# Reshaping a nanobody against L-fuculose phosphate aldolase

A lysine, with its long hydrocarbon stem and positively charged tip, sits among the surface loops of our target, L-fuculose phosphate aldolase from the Terrabacteria group. Around it lie methionines, aromatic rings and stretches of accessible backbone.

The target sequence: MDIKEISRLKEEMCEIGYRIQNNGFVAANDGNITVKIDEGQYLVTPTGASKGYMKPGMISIVNEEGEILDGLFKPSSEFKVHLCVYKHRPDARSVIHTHPPIATAYAVAGIPLDKYFLPEGICGIGSVPIVPYAIPGSQELADSMIPYLKDHNALLLENHGAVTVGNSLSEAYFKTETLEYSAKIMLLTSLIGRSHELPKEEIDKLLTRIREENPKLVHPGYRKYNSI

The starting binder, a nanobody of 114 residues: QVQLVESGGGLVQAGGSLRLSCAASGSISSFGFSGWYRQAPGKQRELVAAITGGGETGYADSVKGRFTLSRDNAKNTVYLQMNSLKPEDTAVYYCNVGSKDSYWGQGTQVTVSS

Predicted structure:
């Protein structure tokens, strides 16, 4: 990847970080963004920095060991989580870890986001499972995601937060927005006291139309009706 | 509005030391980033030292071990201690504070003679 595209990605990472902080998807210095630029080479957000206050010069290039190849700052302490995704998802080009409050509340409650209320949620993120708790930044947490990575582009991390996966930085970010929006609707319908999902037949029609419009599109995670 | 004033530049012989200061005036809503850039004639401006809001410091390889960044929050001032200076360090040094709404000083000249 050439130097101009790397510079553009660093600028985009800073803009996405601003949007993440501004939308309240992280507190303090929480959250981290990575972009795969070549085999074994990743753009990473710095540890100990607010994602809303980054400059392009704070984005480092690291290898698979987290060693700095270029830049001033060490990667986020949770880089192992991102590396696990890239290892098991060759199609992934970006991974975002955030703590969106409503989605995280469901991760705390042990309630996965697997109700198909909205076409945009179904198409954008599908069902969202909860990965078992492990200490943040540990290899154990990274390993606990493995069974879910084949079939999902959004994961809740039990008592922790969320991970989204995209074939671009913007796609990974939009899945974060859709995740929190879907969690909000699930919360609001629980407060109303009634909800119903779209019937399977309507979901199948929706996904068929999407495949017809984009025959090469890798399907977003969609496992509720298909046993693992 | 925030204004940044750099000082402490000058002419120094190779192997010498300088201490740059960057004093902020006015209210700053966030210090999430504080850093020193430099620009040599005909070259692009480069980040040489920075500190995050969480206190993590980072240095370009060309200055690591020779430059030390510090911040005094009570005085709204960022310092750059530059030791073992080389002619290659000759540049205008700029203080930058903030991120999306960031602020720049006017720059201070550092000249290192051989």
């Amino acid at each position: 990847m050439d130097i101009k595209e790397i510079s553009r990605l660093k600028e985009e990472m800073c803009e996405i970080g601003y949007r993440i902080q501004n939308n309240g998807f992280v507190a303090a210095n929480d959250g981290n963004i990575t972009v795969k630029i070549d085999e074994g080479q990743y753009l990473v957000t710095p540890t100990g920095a607010s994602k809303g206050y980054m400059k392009p010069g704070m984005i480092s290039i690291v290898n698979e060991e987290g060693e700095i190849l270029d830049g001033l700052f060490k990667p986020s302490s949770e880089f192992k989580v991102h590396l696990c995704v890239y290892k098991h998802r060759p199609d992934a080009r970006s991974v975002i870890h955030t703590h969106p409050p409503i989605a995280t509340a469901y991760a705390v409650a042990g309630i996965p986001l697997d109700k198909y209320f909205l076409p945009e949620g179904i198409c954008g993120i599908g069902s969202v499972p909860i990965v078992p708790y492990a200490i943040p930044g540990s290899q154990e947490l990274a390993d606990s995601m493995i069974p879910y990575l084949k079939d999902h582009n959004a994961l809740l991390l039990e008592n922790h937060g969320a991970v989204t996966v995209g074939n671009s930085l913007s796609e990974a970010y939009f899945k974060t927005e859709t995740l929190e929006y879907s969690a909000k609707i699930m919360l609001l319908t629980s407060l109303i006291g009634r909800s119903h999902e779209l019937p399977k037949e309507e979901i199948d029609k929706l996904l068929t139309r999407i495949r017809e419009e984009n025959p090469k599109l890798v399907h977003p995670g969609y496992r509720k009706y298909n046993s693992i | 509005q925030v204004q940044l004033v750099e000082s402490g530049g000058g002419l120094v012989q190779a192997g010498g030391s300088l201490r740059l200061s960057c004093a902020a005036s006015g209210s700053i809503s966030s210090f999430g980033f504080s850093g020193w850039y430099r620009q040599a004639p005909g070259k692009q401006r480069e980040l040489v030292a920075a500190i995050t809001g969480g206190g993590e410091t980072g240095y370009a390889d060309s200055v690591k071990g020779r430059f030390t960044l510090s911040r005094d929050n009570a005085k709204n001032t960022v310092y750059l201690q530059m030791n073992s200076l080389k002619p290659e360090d000759t540049a205008v040094y700029y203080c930058n504070v903030g991120s999306k709404d960031s602020y720049w000083g006017q720059g201070t000249q550092v000249t290192v003679s051989s």

Every structure and outcome here comes from computation rather than measurement, and real binding may differ. Numbering runs sequentially along each chain, without an antibody scheme.

At the start, the binder's CDR1 loop meets target Lys55 and Met58, CDR2 lies along target Thr47 to Ala49 and Phe73, and CDR3 reaches target Gly52 to Lys55, Glu15 and Tyr18. Each design is made from the best so far, which we call the baseline.

## S102E

Binder Ser102, in CDR3, hydrogen-bonds to target Lys55. What effect does glutamate here have on recognition of the target?

Predicted recognition improves. Glu102 lies against Lys55 and forms a salt bridge with it, so the gain probably comes from offering the lysine an opposite charge. S102E enters the baseline.

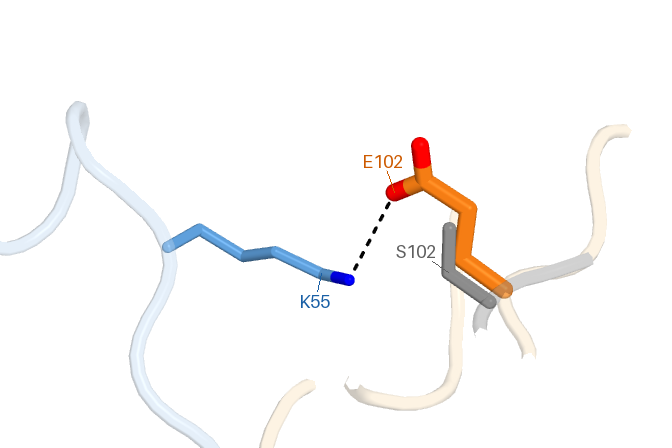
S102E beside target Lys55, with the old side chain gray, the new one orange and the target blue. Here and below, any dashes link polar atoms that lie close in one sampled model; a bond that most other predictions lack is treated as absent in the text.

## T52Y

Binder Thr52, in CDR2, hydrogen-bonds to the backbone of target Gly48 and rests against Gly48, Ala49 and Phe73. How does a design with tyrosine here compare with the baseline?

Its predicted affinity falls short. The ring touches target Ala49, Met58 and Phe73, but the bond to Gly48 disappears. Binder Gly54 also loses its backbone bond to that glycine, and binder Leu47 leaves target Gly57. Tyrosine may be too bulky to let the loop sit close. We keep Thr52.

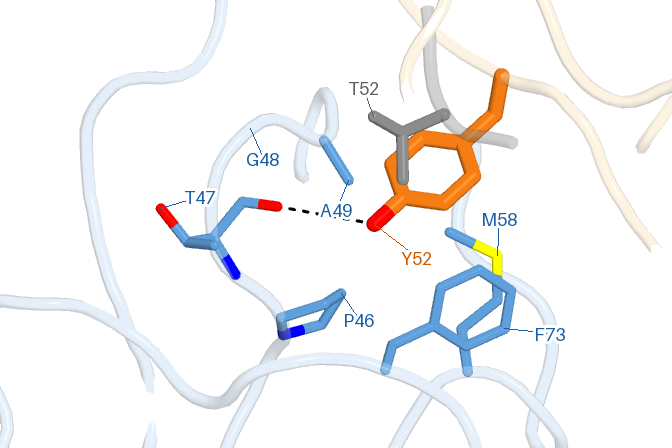
T52Y with target Pro46 to Ala49, Met58 and Phase73's loop residue Phe73.

## T52N

Asparagine is polar and nearer in size to binder Thr52, the partner of target Gly48. What does this replacement do to the interaction?

It loosens the modelled interaction. Asn52 still touches target Ala49 and Phe73 but makes no bond to Gly48. Both replacements lose that bond, which suggests that the exact placement of threonine's hydroxyl matters. Thr52 stays.

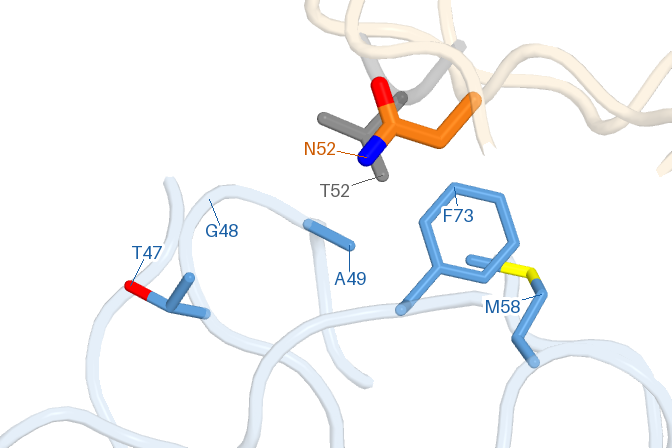
T52N with target Thr47 to Ala49, Met58 and Phe73.

## G58R

Binder Gly58, in CDR2, only grazes target Leu72 and Phe73. How does arginine here affect recognition?

Predicted recognition suffers badly, and the binder can no longer be placed on the target with confidence. That leaves no contacts to interpret, though a long, charged side chain plausibly fits poorly beside these hydrophobic residues. The baseline stands.

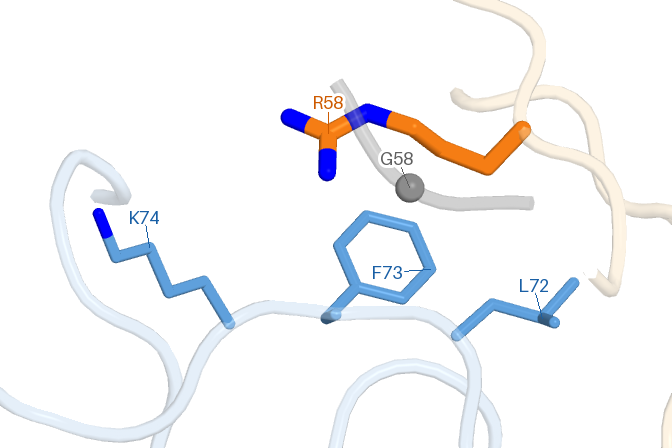
G58R near target Leu72, Phe73 and Lys74.

## G58D

Now put aspartate, shorter and negative, in place of the same glycine beside target Leu72 and Phe73. How does this design measure up?

It falls far below the baseline in predicted affinity, again without a reliable binding arrangement. Since both charges fail, the likelier problem is limited room, a need for glycine's flexibility, or intolerance of any charge. Gly58 stays.

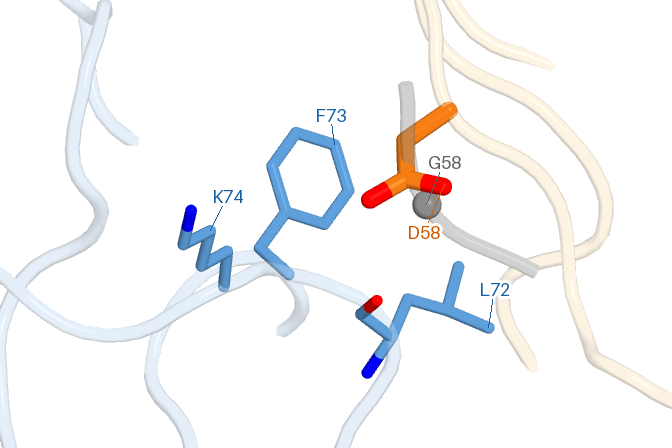
G58D near target Leu72, Phe73 and Lys74.

## Y59M and E102Y

Binder Tyr59, in CDR2, brushes target Leu72, while binder Glu102 pairs with target Lys55. What happens to the interaction when they become methionine and tyrosine, respectively?

The computed interaction weakens. Met59 remains at the margin of Leu72. Tyr102 leans on Lys55 and hydrogen-bonds to the backbone of target Tyr53, but the salt bridge is gone, and binder Thr52 no longer nestles against target Gly48. The lost charge pair is a reasonable suspect, although we cannot separate the replacements. Neither is kept.

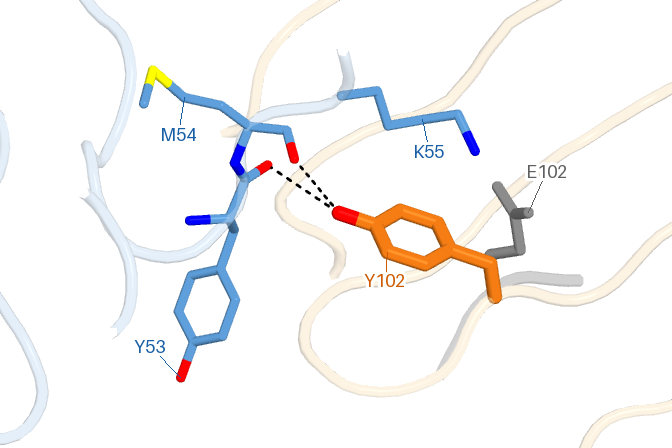
E102Y with target Tyr53, Met54 and Lys55.

## G32N

Binder Gly32, in CDR1, makes only glancing contact with target Tyr53. What does asparagine here mean for recognition?

Predicted recognition improves greatly. Asn32 settles against target Ala49, Ser50 and Tyr53, hydrogen-bonding to the backbone of Ser50 and Tyr53. Meanwhile, binder Lys100 trades contact with target Tyr18 for Tyr53. The amide seems to fill a gap while satisfying backbone groups that glycine cannot reach. G32N joins the baseline.

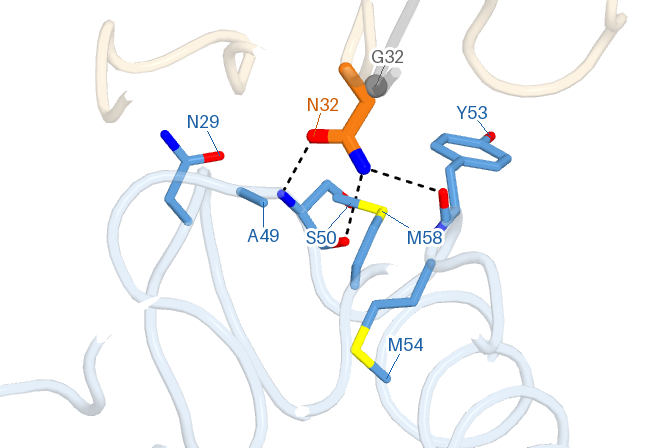
G32N among target residues including Ala49, Ser50 and Tyr53.

## N32V

Valine now replaces binder Asn32, which bonds to the target backbone at Ser50 and Tyr53. Where does this design stand against the baseline?

Its expected affinity is far lower. Val32 retains only contact with target Tyr53, and a hydrogen bond that the baseline makes from binder Asn96 to target Lys55 also goes. Valine's side chain cannot hydrogen-bond, so the position apparently needs polar chemistry as well as volume. We keep Asn32.

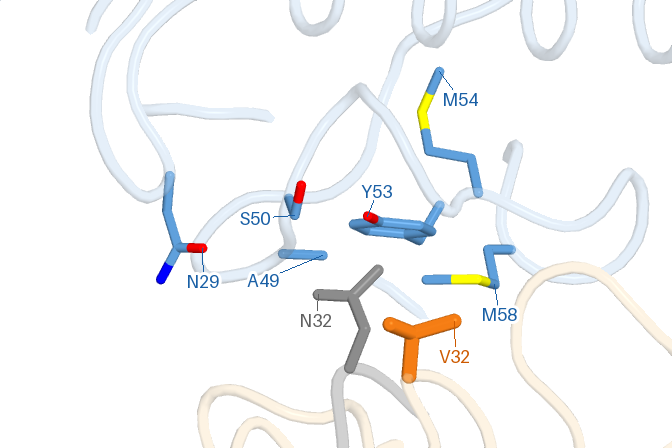
N32V among target residues including Ala49, Ser50 and Tyr53.

## A50P

Binder Ala50, in CDR2, sits against target Phe73. What does proline do to the interaction?

It loosens the predicted interaction sharply. Pro50 touches both Leu72 and Phe73 on the target, while binder Asn96 loses its bond to target Lys55. Proline restricts the backbone and lacks an amide hydrogen, so it may disturb the binder's strand despite the added contact. Ala50 stays.

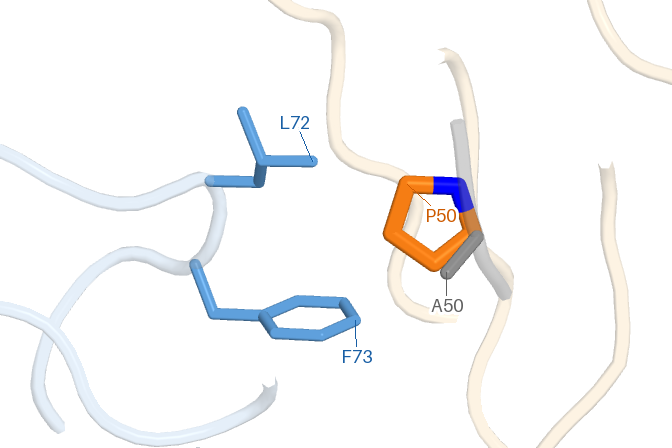
A50P beside target Leu72 and Phe73.

## S99G

Binder Ser99, in CDR3, rests on target Tyr53. Does trimming it to glycine change recognition?

Predicted recognition looks essentially the same. Gly99 only skims target Tyr53 and Lys55, suggesting that the serine contributes little. Binder Asn96 again loses its bond to Lys55, so that loss alone is unlikely to explain the large setbacks with N32V and A50P. The baseline is unchanged.

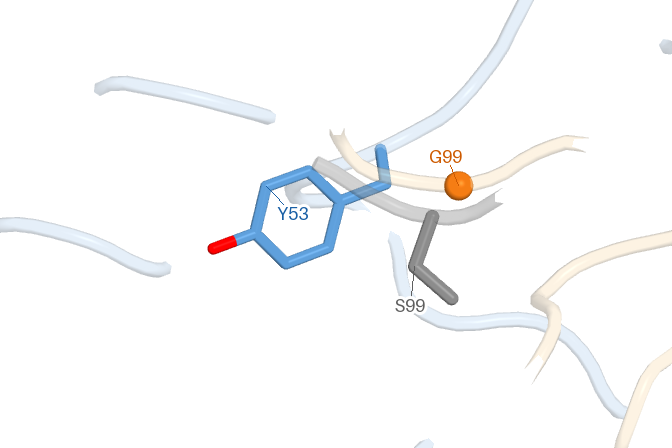
S99G beside target Tyr53.

## G53Y

Binder Gly53, in CDR2, lightly touches target Gly48. How does a design with tyrosine here compare?

It trails the baseline in predicted affinity. The new ring merely grazes target Asn29 and Gly48, while target Lys55 loses both its hydrogen bond with binder Asn96 and its salt bridge with binder Glu102. Perhaps the ring shifts how the binder sits, but its own contacts do not explain those losses. The replacement is dropped.

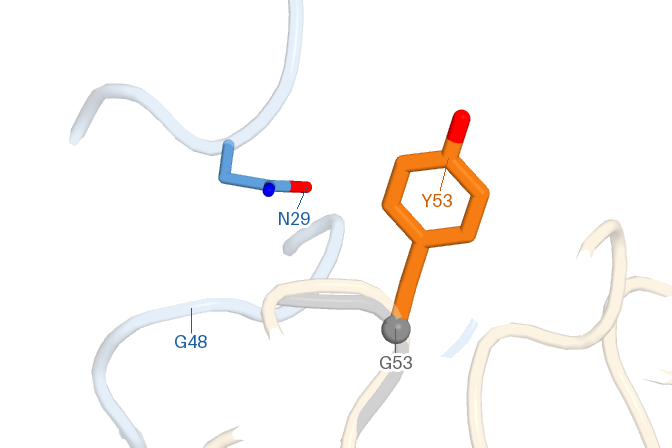
G53Y near target Asn29 and Gly48.

## D101Y

Binder Asp101, in CDR3, has no lasting contact with the target. What does tyrosine here do to the interaction?

Nothing notable; the modelled interaction holds. Tyr101 finds no steady partner either, and a new hydrogen bond from binder Tyr37 to target Lys55 brings no evident benefit. Position 101 probably lies outside the working interface, and the baseline keeps aspartate.

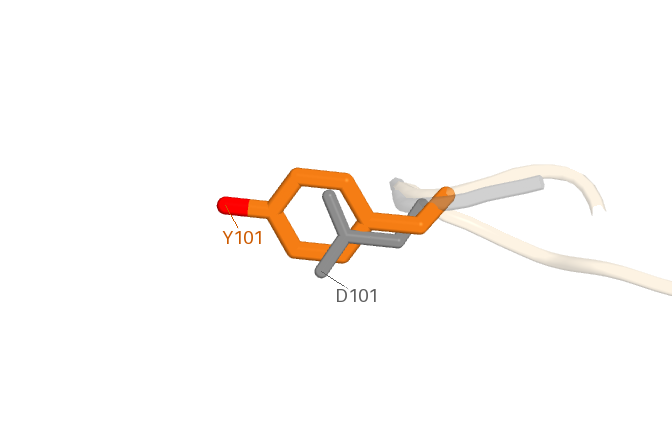
D101Y, with no target residue near enough to be drawn.

## K100P

Binder Lys100, in CDR3, lies against target Tyr53. How does recognition respond to proline?

Predicted recognition suffers. Pro100 keeps the Tyr53 contact, and binder Ser99 even gains a hydrogen bond to that residue's backbone, so the contacts do not account for the decline. Stiffening the loop or removing its positive charge may be responsible. Lys100 stays.

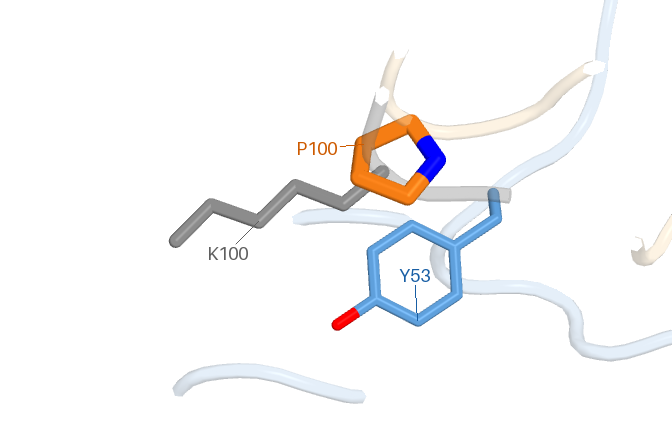
K100P beside target Tyr53.

## G98F

Binder Gly98, also in CDR3, makes no consistent contact with the target. How does a design with phenylalanine here fare against the baseline?

It outperforms the baseline in predicted affinity. Phe98 presses against target Met54 and Lys55, binder Tyr37 gains a hydrogen bond to Lys55, and binder Ser99 eases away from target Tyr53. The ring likely fills unused space beside the methionine and the lysine's hydrocarbon stem. G98F is carried forward.

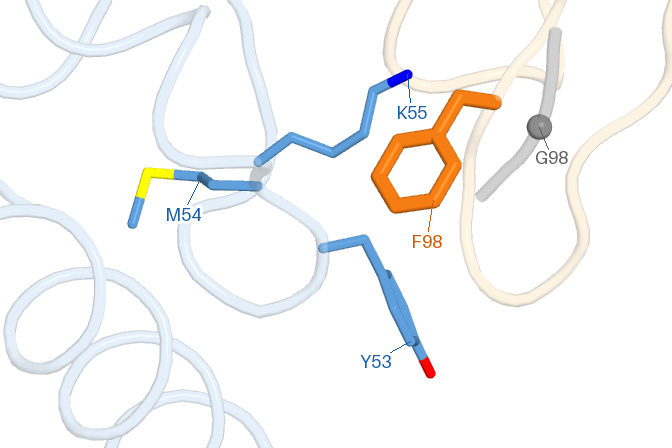
G98F with target Tyr53, Met54 and Lys55.

## G53I and S99G

Binder Gly53 brushes target Gly48, and binder Ser99 now only skims target Tyr53. What do isoleucine at 53 and glycine at 99 together do to the interaction?

They tighten the predicted interaction. Ile53 lightly touches target Asn29, Gly48, Ala49 and Ser50, Gly99 stays at the edge of target Tyr53, and binder Tyr37 loses its bond to target Lys55. Such faint contacts explain little. S99G alone is neutral in a baseline without Phe98, but may act differently beside it, so neither replacement gets sole credit. Both are kept.

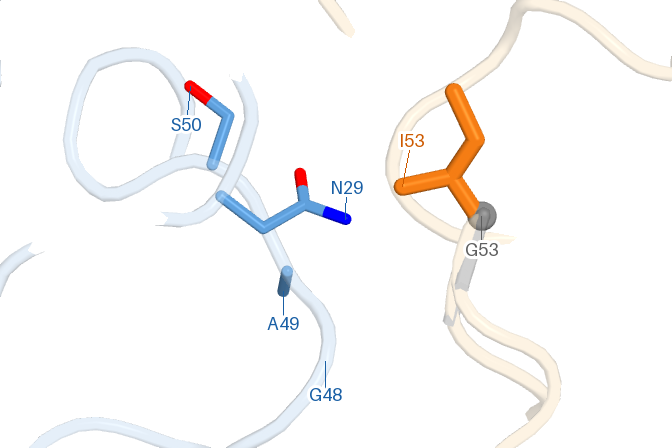
G53I near target Asn29, Gly48, Ala49 and Ser50.

## What the target asks of a binder

The best design combines G32N, G53I, G98F, S99G and S102E. It is predicted to bind far better than the starting nanobody, with a confidently modelled interface.

Its sequence: QVQLVESGGGLVQAGGSLRLSCAASGSISSFNFSGWYRQAPGKQRELVAAITIGGETGYADSVKGRFTLSRDNAKNTVYLQMNSLKPEDTAVYYCNVFGKDEYWGQGTQVTVSS

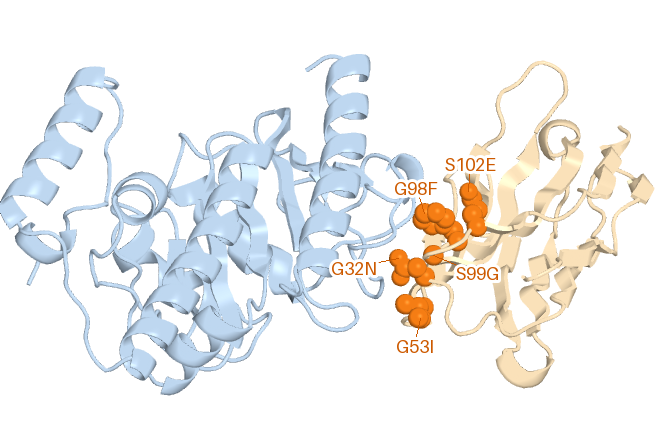
The final complex, with the target pale blue, the binder pale orange and side chains that differ from the start as orange spheres.

The predictions favor a binder that hydrogen-bonds to the target's loop backbone through compact residues: asparagine at 32 for target Ser50 and Tyr53, and threonine at 52, supported by the backbone of binder Gly54, for target Gly48. They also favor glutamate at 102 to pair with target Lys55.

Nonpolar contacts surround these bonds. In the final model, binder Phe98 covers target Tyr53, Met54, Lys55 and Met58, and binder Phe33 meets target Pro46, Ala49, Met58 and Phe73. Binder Leu47 and Ala50 rest on target Leu72 and Phe73, respectively. Isoleucine at binder position 53 is favored in company with glycine at 99, while 101 accepts either aspartate or tyrosine.

On the binder, the predictions argue against charged replacements for Gly58, proline at 50 or 100, tyrosine at 53, and side chains at 32 or 52 that give up the hydrogen bonds to the target's backbone.